The target is the DUF2218 domain-containing protein from Hyphomicrobiales.

Target sequence: MPVSEARIQSEYAQRYVGQLCKHFQHKLPVEYRAGTPTATGHITFEFGSCDLVGEDEILTMRAVAETEDDLRRLEDVLARHLERFAFRDNPPIVWADAA

Starting nanobody, numbered sequentially along the chain: QVQLVESGGGSVQPGGSLRLSCVVSGYNIRILVGGWFRQVPGKGLEWVSGIDSETGDTYYADSVKGRFTISQDNAKNTVYLQMNSLKPEDTAMYYCAAIVEPPPTGSTSRYWGKGTQVTVSS

Here is the predicted structure of the unmutated complex.
């Protein structure tokens, strides 16, 4: 299955995991775990899923989909929402394909 | 095309007030998040304040809390920054930024103004 990952530098990494999860939890299956050094989340979309980890001032978003088209769609959805929550620090969001 | 135009900058003495405006124009777009950044020449860009249009939530840098108030008029696609009790260290070029929906053609939804100068000095 196609996989892509973005690693975002932000002192608000854990906060962004929570904001993303709370935004989607009323619409989609979401698992969210807040933690002192590490926050984690998992969001299940109709066309793919995303794992979220916020730790050590790094937000990691790992997107998985069945097709390349669905993967690019998922990347766009995640990035657009993160850009909204990360207005303050405006971190670059760069996706890289992974295995 | 999305365009942001700031106004309201100028010179003021310490303790004074200024109100910045940022008009966001574009075909069939709305602001999702609006805000202000500032830059002193030779230094990095500093976030000042933000407002989420959907929730109405406002956010401020610690250095401006209690002195600055951000607001928005959705009917006019305009973001405001009321700056009170101004200090010399508030002297900077102030830039408006906004995230809009739907994003125009291309990938980015964030847009920047060209800036308005605020100078606080005796």

All structures and binding effects here were computed rather than measured, so they may be mistaken.

The first variant changed Pro104 to Leu, Ser107 to Thr and Thr108 to Gln, all in the binder's CDR3, and was predicted to bind more tightly than the starting design. None of the original residues had held a lasting contact, and Leu104 and Thr107 made none either. The longer Gln108, however, lay against the target's Arg80 and Arg84 and hydrogen bonded to the Arg80 backbone. That made it the likeliest contributor, though it was not tested alone. The binder's Asp52 lost its salt bridge to Arg84, but the variant still became the baseline.

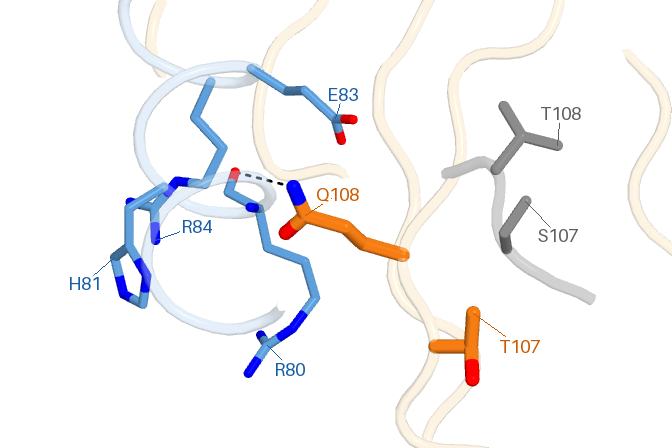
Thr108 to Gln and Ser107 to Thr near the target's Arg80, Glu83 and Arg84, with the old binder overlaid on the new pose, old side chains in gray, new ones in orange and target residues in blue. Dashes in these pictures mark polar contacts in a single prediction; some don't hold up in repeat predictions, and the text doesn't count them.

Changing Asp52 to Leu in CDR2 gave a variant predicted to bind much more tightly. Asp52 had been left without a regular partner, whereas Leu52 rested against the target's Phe85. Swapping an unpaired charge for a hydrophobic side chain beside an aromatic ring plausibly explained the gain. Elsewhere in the binder, Gln108 added a hydrogen bond to the target's Arg84, while Glu54 lost its salt bridge to that arginine. Leu52 was carried forward into the baseline.

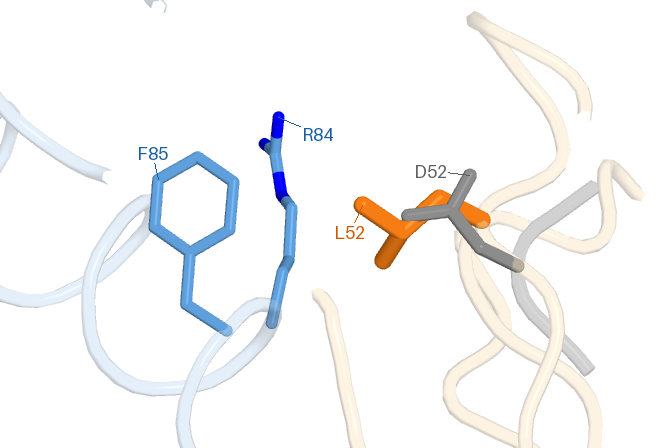
Asp52 to Leu beside the target's Arg84 and Phe85.

With Tyr59 to Met in CDR2, plus Ile99 to Thr and Arg110 to Ser in CDR3, the binder was predicted to bind far more weakly. It could not be placed reliably on the target, so only the old contacts offered clues. Tyr59 had hydrogen bonded to the target's Gln19, and Ile99 had leaned on Phe87. Arg110 had lain along Phe87 and Asn90 and hydrogen bonded to the Phe87 backbone. Smaller polar side chains at 99 and 110 would probably leave that ring less covered.

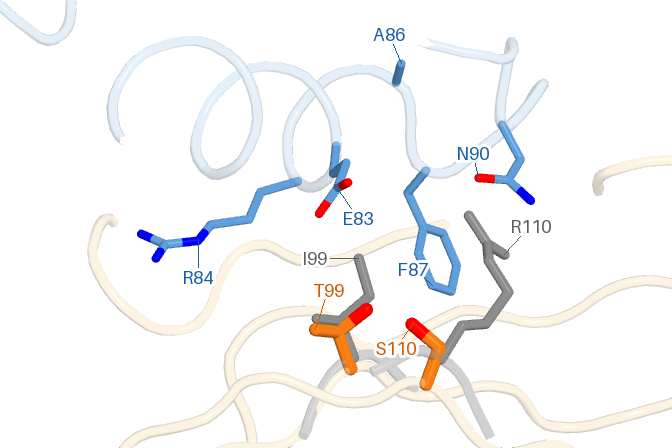
Arg110 to Ser and Ile99 to Thr, overlaid on the earlier pose near the target's Arg84, Phe87 and Asn90.

The next variant paired Gly35 to Tyr in CDR1 with Ile99 to Val, and it was expected to bind much more weakly. No dependable model of the complex emerged. In the baseline, Gly35 only grazed the target's Phe87, while Ile99 sat against it. Tyrosine may have crowded the space the ring needed, or the shorter valine may have loosened the fit.

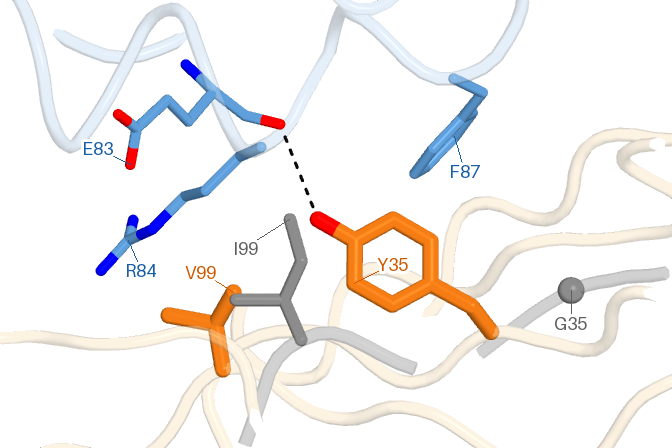
Gly35 to Tyr and Ile99 to Val near the target's Glu83, Arg84 and Phe87.

Pro102 to Ser, in CDR3, left predicted binding essentially unchanged. Neither residue made a persistent contact with the target, and proline's rigidity did not seem necessary at this point in the loop. The baseline kept Pro102.

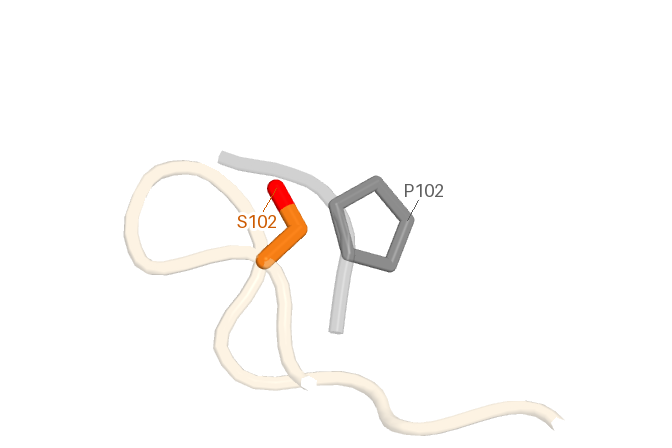
Pro102 to Ser, with no target residue near enough to be drawn.

Glu54 to Met in CDR2, Ile99 to Asp and Arg110 to Glu together produced a binder predicted to bind far more weakly. Its position on the target was uncertain. Glu54 had merely brushed the target's His23, so the other replacements were the stronger suspects. Both put carboxylates where side chains had enclosed Phe87, and an aromatic ring offers little to repay burying a negative charge. Glutamate also could not donate arginine's hydrogen bond to the Phe87 backbone.

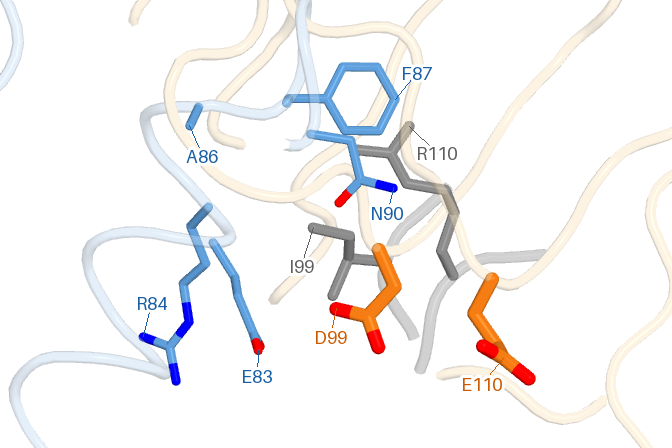
Arg110 to Glu and Ile99 to Asp, superimposed on the earlier pose around the target's Glu83, Phe87 and Asn90.

A variant carrying Val33 to Gln in CDR1 and Leu52 to Thr was also predicted to bind much more weakly, and it had no trustworthy bound structure. Val33 had fitted against the target's Arg84 and Phe87, and Leu52 against Phe85. Each replacement made a hydrophobic contact residue more polar, which probably suited the two rings poorly, although their effects could not be separated.

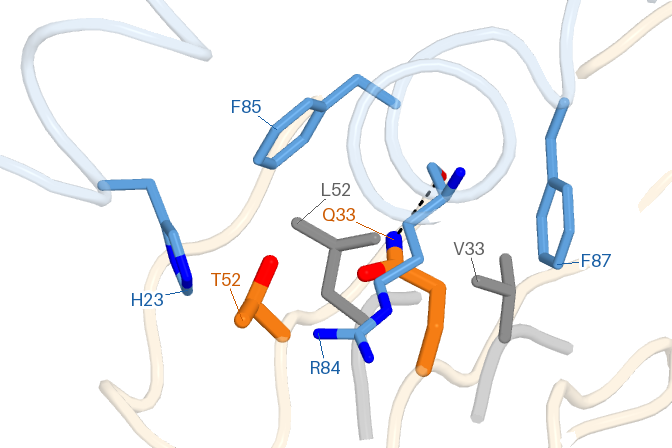
Val33 to Gln and Leu52 to Thr near the target's Arg84, Phe85 and Phe87.

When Leu52 to Glu and Thr58 to Lys in CDR2 were combined with Gln108 to Thr, the model had the nanobody binding far more weakly. The way it would dock was unresolved. Thr58 had made no regular contact, but the other replacements in effect undid the earlier gains. An acid returned beside the target's Phe85, and threonine was probably too short to reach Arg80, Glu83 and Arg84, with which Gln108 had been hydrogen bonding in the baseline.

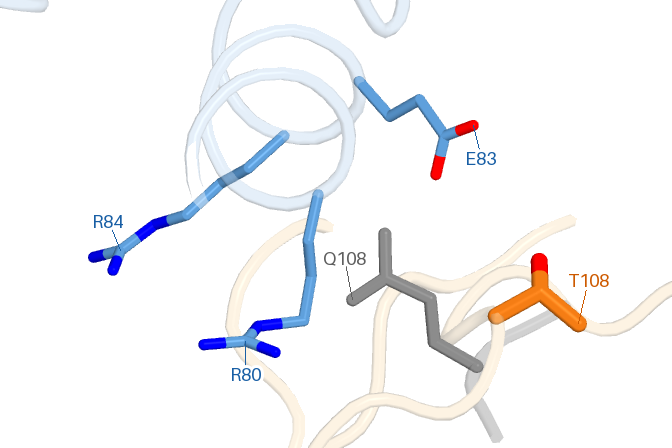
Gln108 to Thr facing the target's Arg80, Glu83 and Arg84.

The combination of Leu52 to Val and Arg110 to Asp was predicted to bind much more weakly, again without a credible placement. Valine stayed hydrophobic but may have fallen short of the target's Phe85. Aspartate was the more drastic change, lacking both the length that had let Arg110 lie along Phe87 and Asn90 and a donor for the backbone hydrogen bond. The result therefore said little about valine alone.

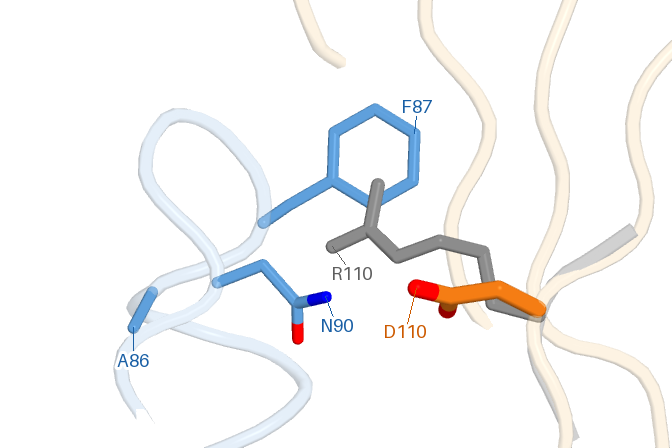
Arg110 to Asp, laid over the earlier pose near the target's Ala86, Phe87 and Asn90.

Predicted binding stayed about the same after changing Ser109 to Gly in CDR3. This serine had hydrogen bonded to the target's Glu83 in the starting design, but it had no consistent contact in the baseline, and neither did glycine. Its side chain appeared dispensable despite lying between Gln108 and Arg110. The replacement was not kept.

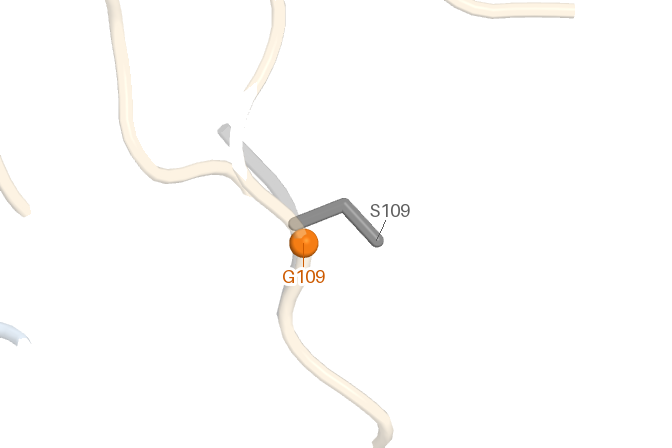
Ser109 to Gly, with no target residue close enough to show.

Val33 to Arg, together with Ala97 to Thr in CDR3, gave a variant expected to bind far more weakly. The complex could not be modelled with any certainty. Both original residues had touched the target's Phe87, and Val33 had also met Arg84. Arginine would bring bulk and a positive charge next to that target arginine, while the branched threonine might not fit where alanine had.

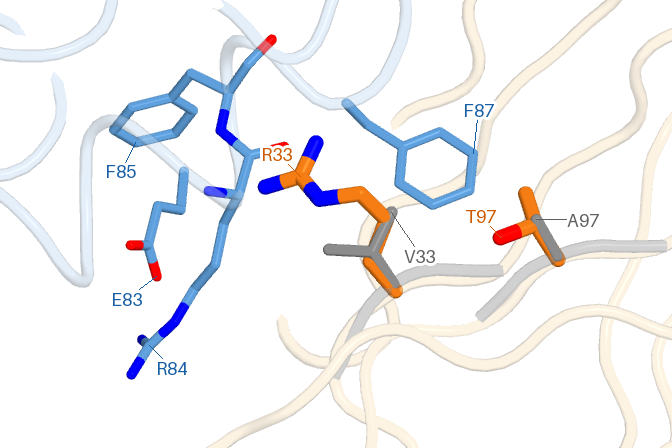
Val33 to Arg and Ala97 to Thr, overlaid on the earlier pose near the target's Arg84, Phe85 and Phe87.

The CDR3 replacements Ile99 to Leu, Pro103 to Leu and Gln108 to Arg left the binder predicted to bind much more weakly. This time the new contacts could be examined. Leu99 kept the contact with the target's Phe87 and also reached Glu83 and Arg84, position 103 stayed uninvolved, and the binder's Glu54 regained its salt bridge to Arg84. Arg108 still touched Arg80, but it lost glutamine's hydrogen bonds and placed positive charges close together. That seemed the likeliest cause, and the added contacts did not make up for the loss.

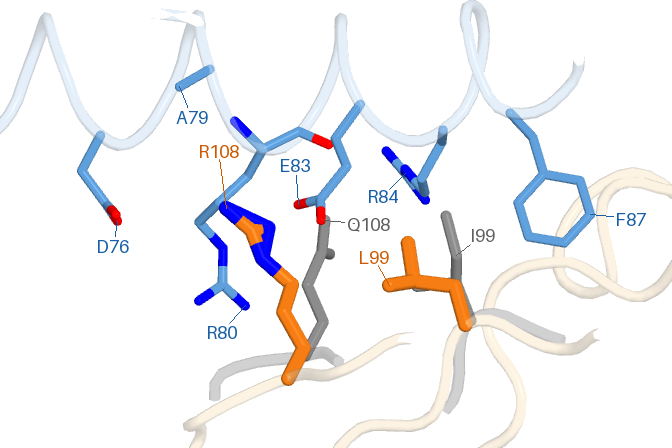
Gln108 to Arg and Ile99 to Leu near the target's Arg80, Glu83, Arg84 and Phe87.

On its own, Gln108 to Asp gave a binder predicted to bind far more weakly, with no reliable bound arrangement. An acid might look well matched to the target's Arg80 and Arg84, but Glu83 lay in the same patch. Glutamine's neutral amide can both donate and accept hydrogen bonds, and it had engaged the Arg80 backbone as well as Glu83 and Arg84. Aspartate is shorter and only accepts them, so it probably could not serve this mixed set of partners.

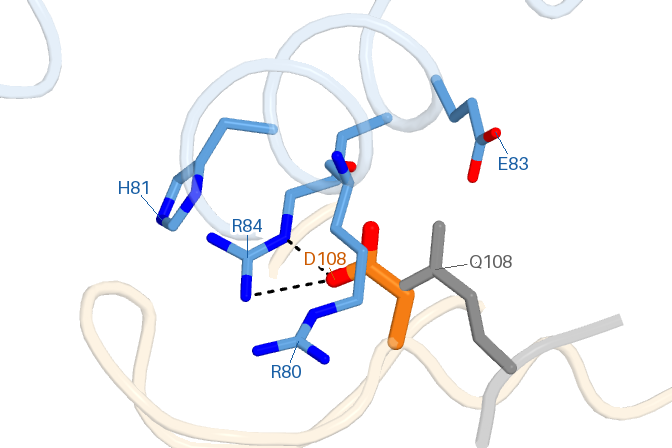
Gln108 to Asp beside the target's Arg80, Glu83 and Arg84.

A variant with Gly34 to Pro in CDR1 and Ala98 to Gly in CDR3 was computed to bind much more weakly and lacked a convincing docked structure. Both original residues had only skimmed the target's Phe87, so lost contacts hardly explained it. Proline restricts the backbone and glycine loosens it, and either might have disturbed the neighboring binder residues that held the ring.

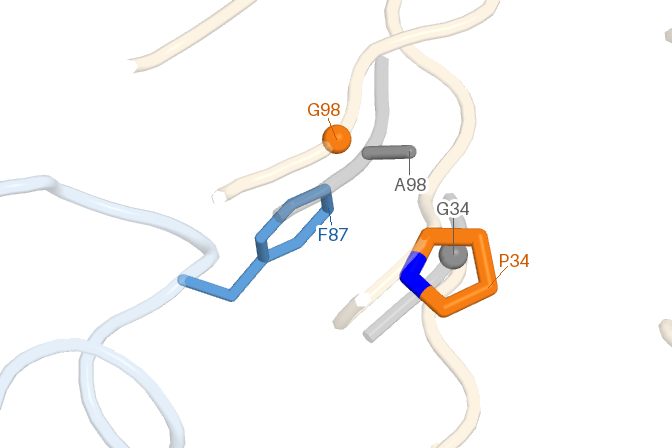
Gly34 to Pro and Ala98 to Gly, superimposed on the earlier pose by the target's Phe87.

With Thr55 to Ser and Tyr59 to Ser, both in CDR2, the nanobody was predicted to bind more tightly. Position 55 had no lasting contact before or after, and Ser59 gave up the hydrogen bond that tyrosine had made to the target's Gln19. The contacts did not account for the improvement, but they suggested that this bond was not needed. Both serines joined the baseline.

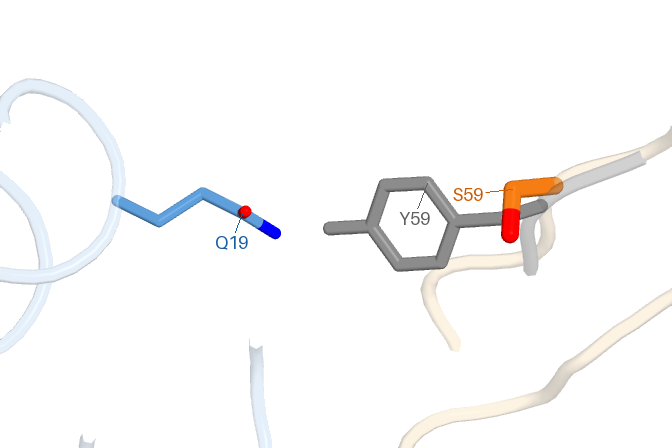
Tyr59 to Ser near the target's Gln19.

Leu52 to Gly with Ile99 to Thr was predicted to bind far more weakly than this new baseline, and no binding mode could be trusted. Glycine removed the side chain that had met the target's Phe85. Threonine put a smaller, more polar group where Ile99 had lain against Arg84 and Phe87. Hydrophobic contact was probably lost at both rings.

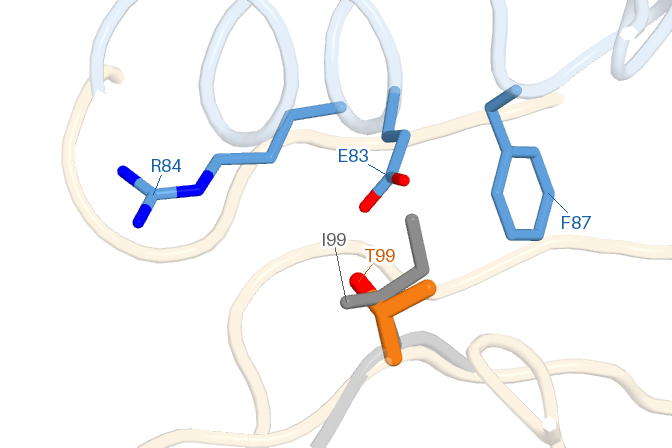
Ile99 to Thr, laid over the earlier pose near the target's Glu83, Arg84 and Phe87.

Combining Gly34 to Arg, Leu52 to Gly and Gln108 to Met again gave a variant expected to bind much more weakly. Its placement was doubtful, and any of the replacements could have been responsible. Arginine added bulk where glycine had just reached the target's Phe87, and Gly52 had no side chain to offer Phe85. Methionine roughly matched glutamine's length but lacked the amide that had hydrogen bonded to Arg80, Glu83 and Arg84.

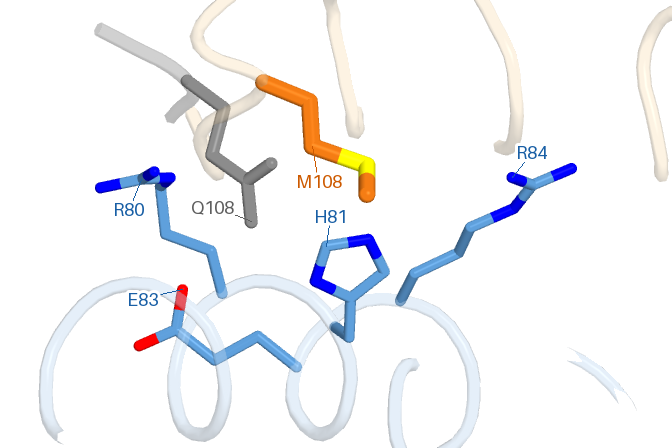
Gln108 to Met facing the target's Arg80, Glu83 and Arg84.

The variant with Gly35 to Phe, Ala97 to Asp and Arg110 to Tyr was predicted to bind far more weakly and yielded no dependable complex. All of these positions bordered the target's Phe87. Phenylalanine may have filled the room glycine had left, aspartate put a charge where alanine had touched the ring, and tyrosine was unlikely to reproduce arginine's hydrogen bond to the Phe87 backbone.

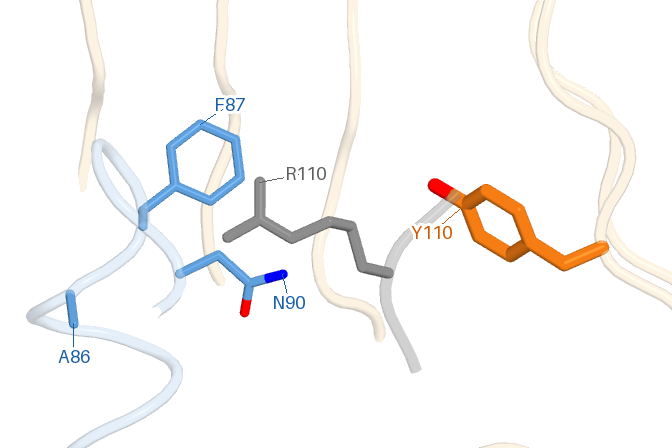
Arg110 to Tyr, overlaid on the earlier pose near the target's Ala86, Phe87 and Asn90.

The best design overall carried Asp52 to Leu, Thr55 to Ser, Tyr59 to Ser, Pro104 to Leu, Ser107 to Thr and Thr108 to Gln. It was predicted to bind much more tightly than the starting nanobody, with a confidently modelled interface.

Its sequence was: QVQLVESGGGSVQPGGSLRLSCVVSGYNIRILVGGWFRQVPGKGLEWVSGILSESGDTSYADSVKGRFTISQDNAKNTVYLQMNSLKPEDTAMYYCAAIVEPPLTGTQSRYWGKGTQVTVSS

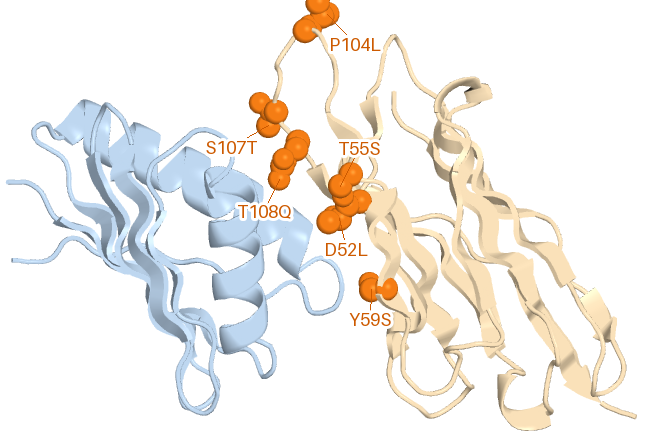
The whole final complex, with the target in pale blue, the binder in pale orange and the side chains that differ from the start as orange spheres.

For this target, the predictions favored a binder that gripped the stretch from Arg80 to Asn90, centered on Phe87. The binder's Val33, Ala97, Ile99 and framework Phe37 gave that ring a nonpolar surround, with glycines at 34 and 35 apparently leaving it room. Arg110 supplied a long side chain along Phe87 and Asn90 and a hydrogen bond to the Phe87 backbone. The binder's Phe37 and Trp47 met the target's Arg88, while Leu32, Val33 and Ile99 lay against Arg84.

The best-supported preferences, each backed by a single replacement, were hydrophobic leucine at binder position 52 against Phe85 and long, neutral glutamine at 108 for Arg80, Glu83 and Arg84. The predictions argued against a charge at 108 or an acid at 52. They also disfavored bulk at 34 and 35, polar or charged residues at 33, 97 and 99, and losing Arg110, though that evidence came from combined replacements. Salt bridges from CDR2 to Arg84 and the hydrogen bond to Gln19 appeared expendable.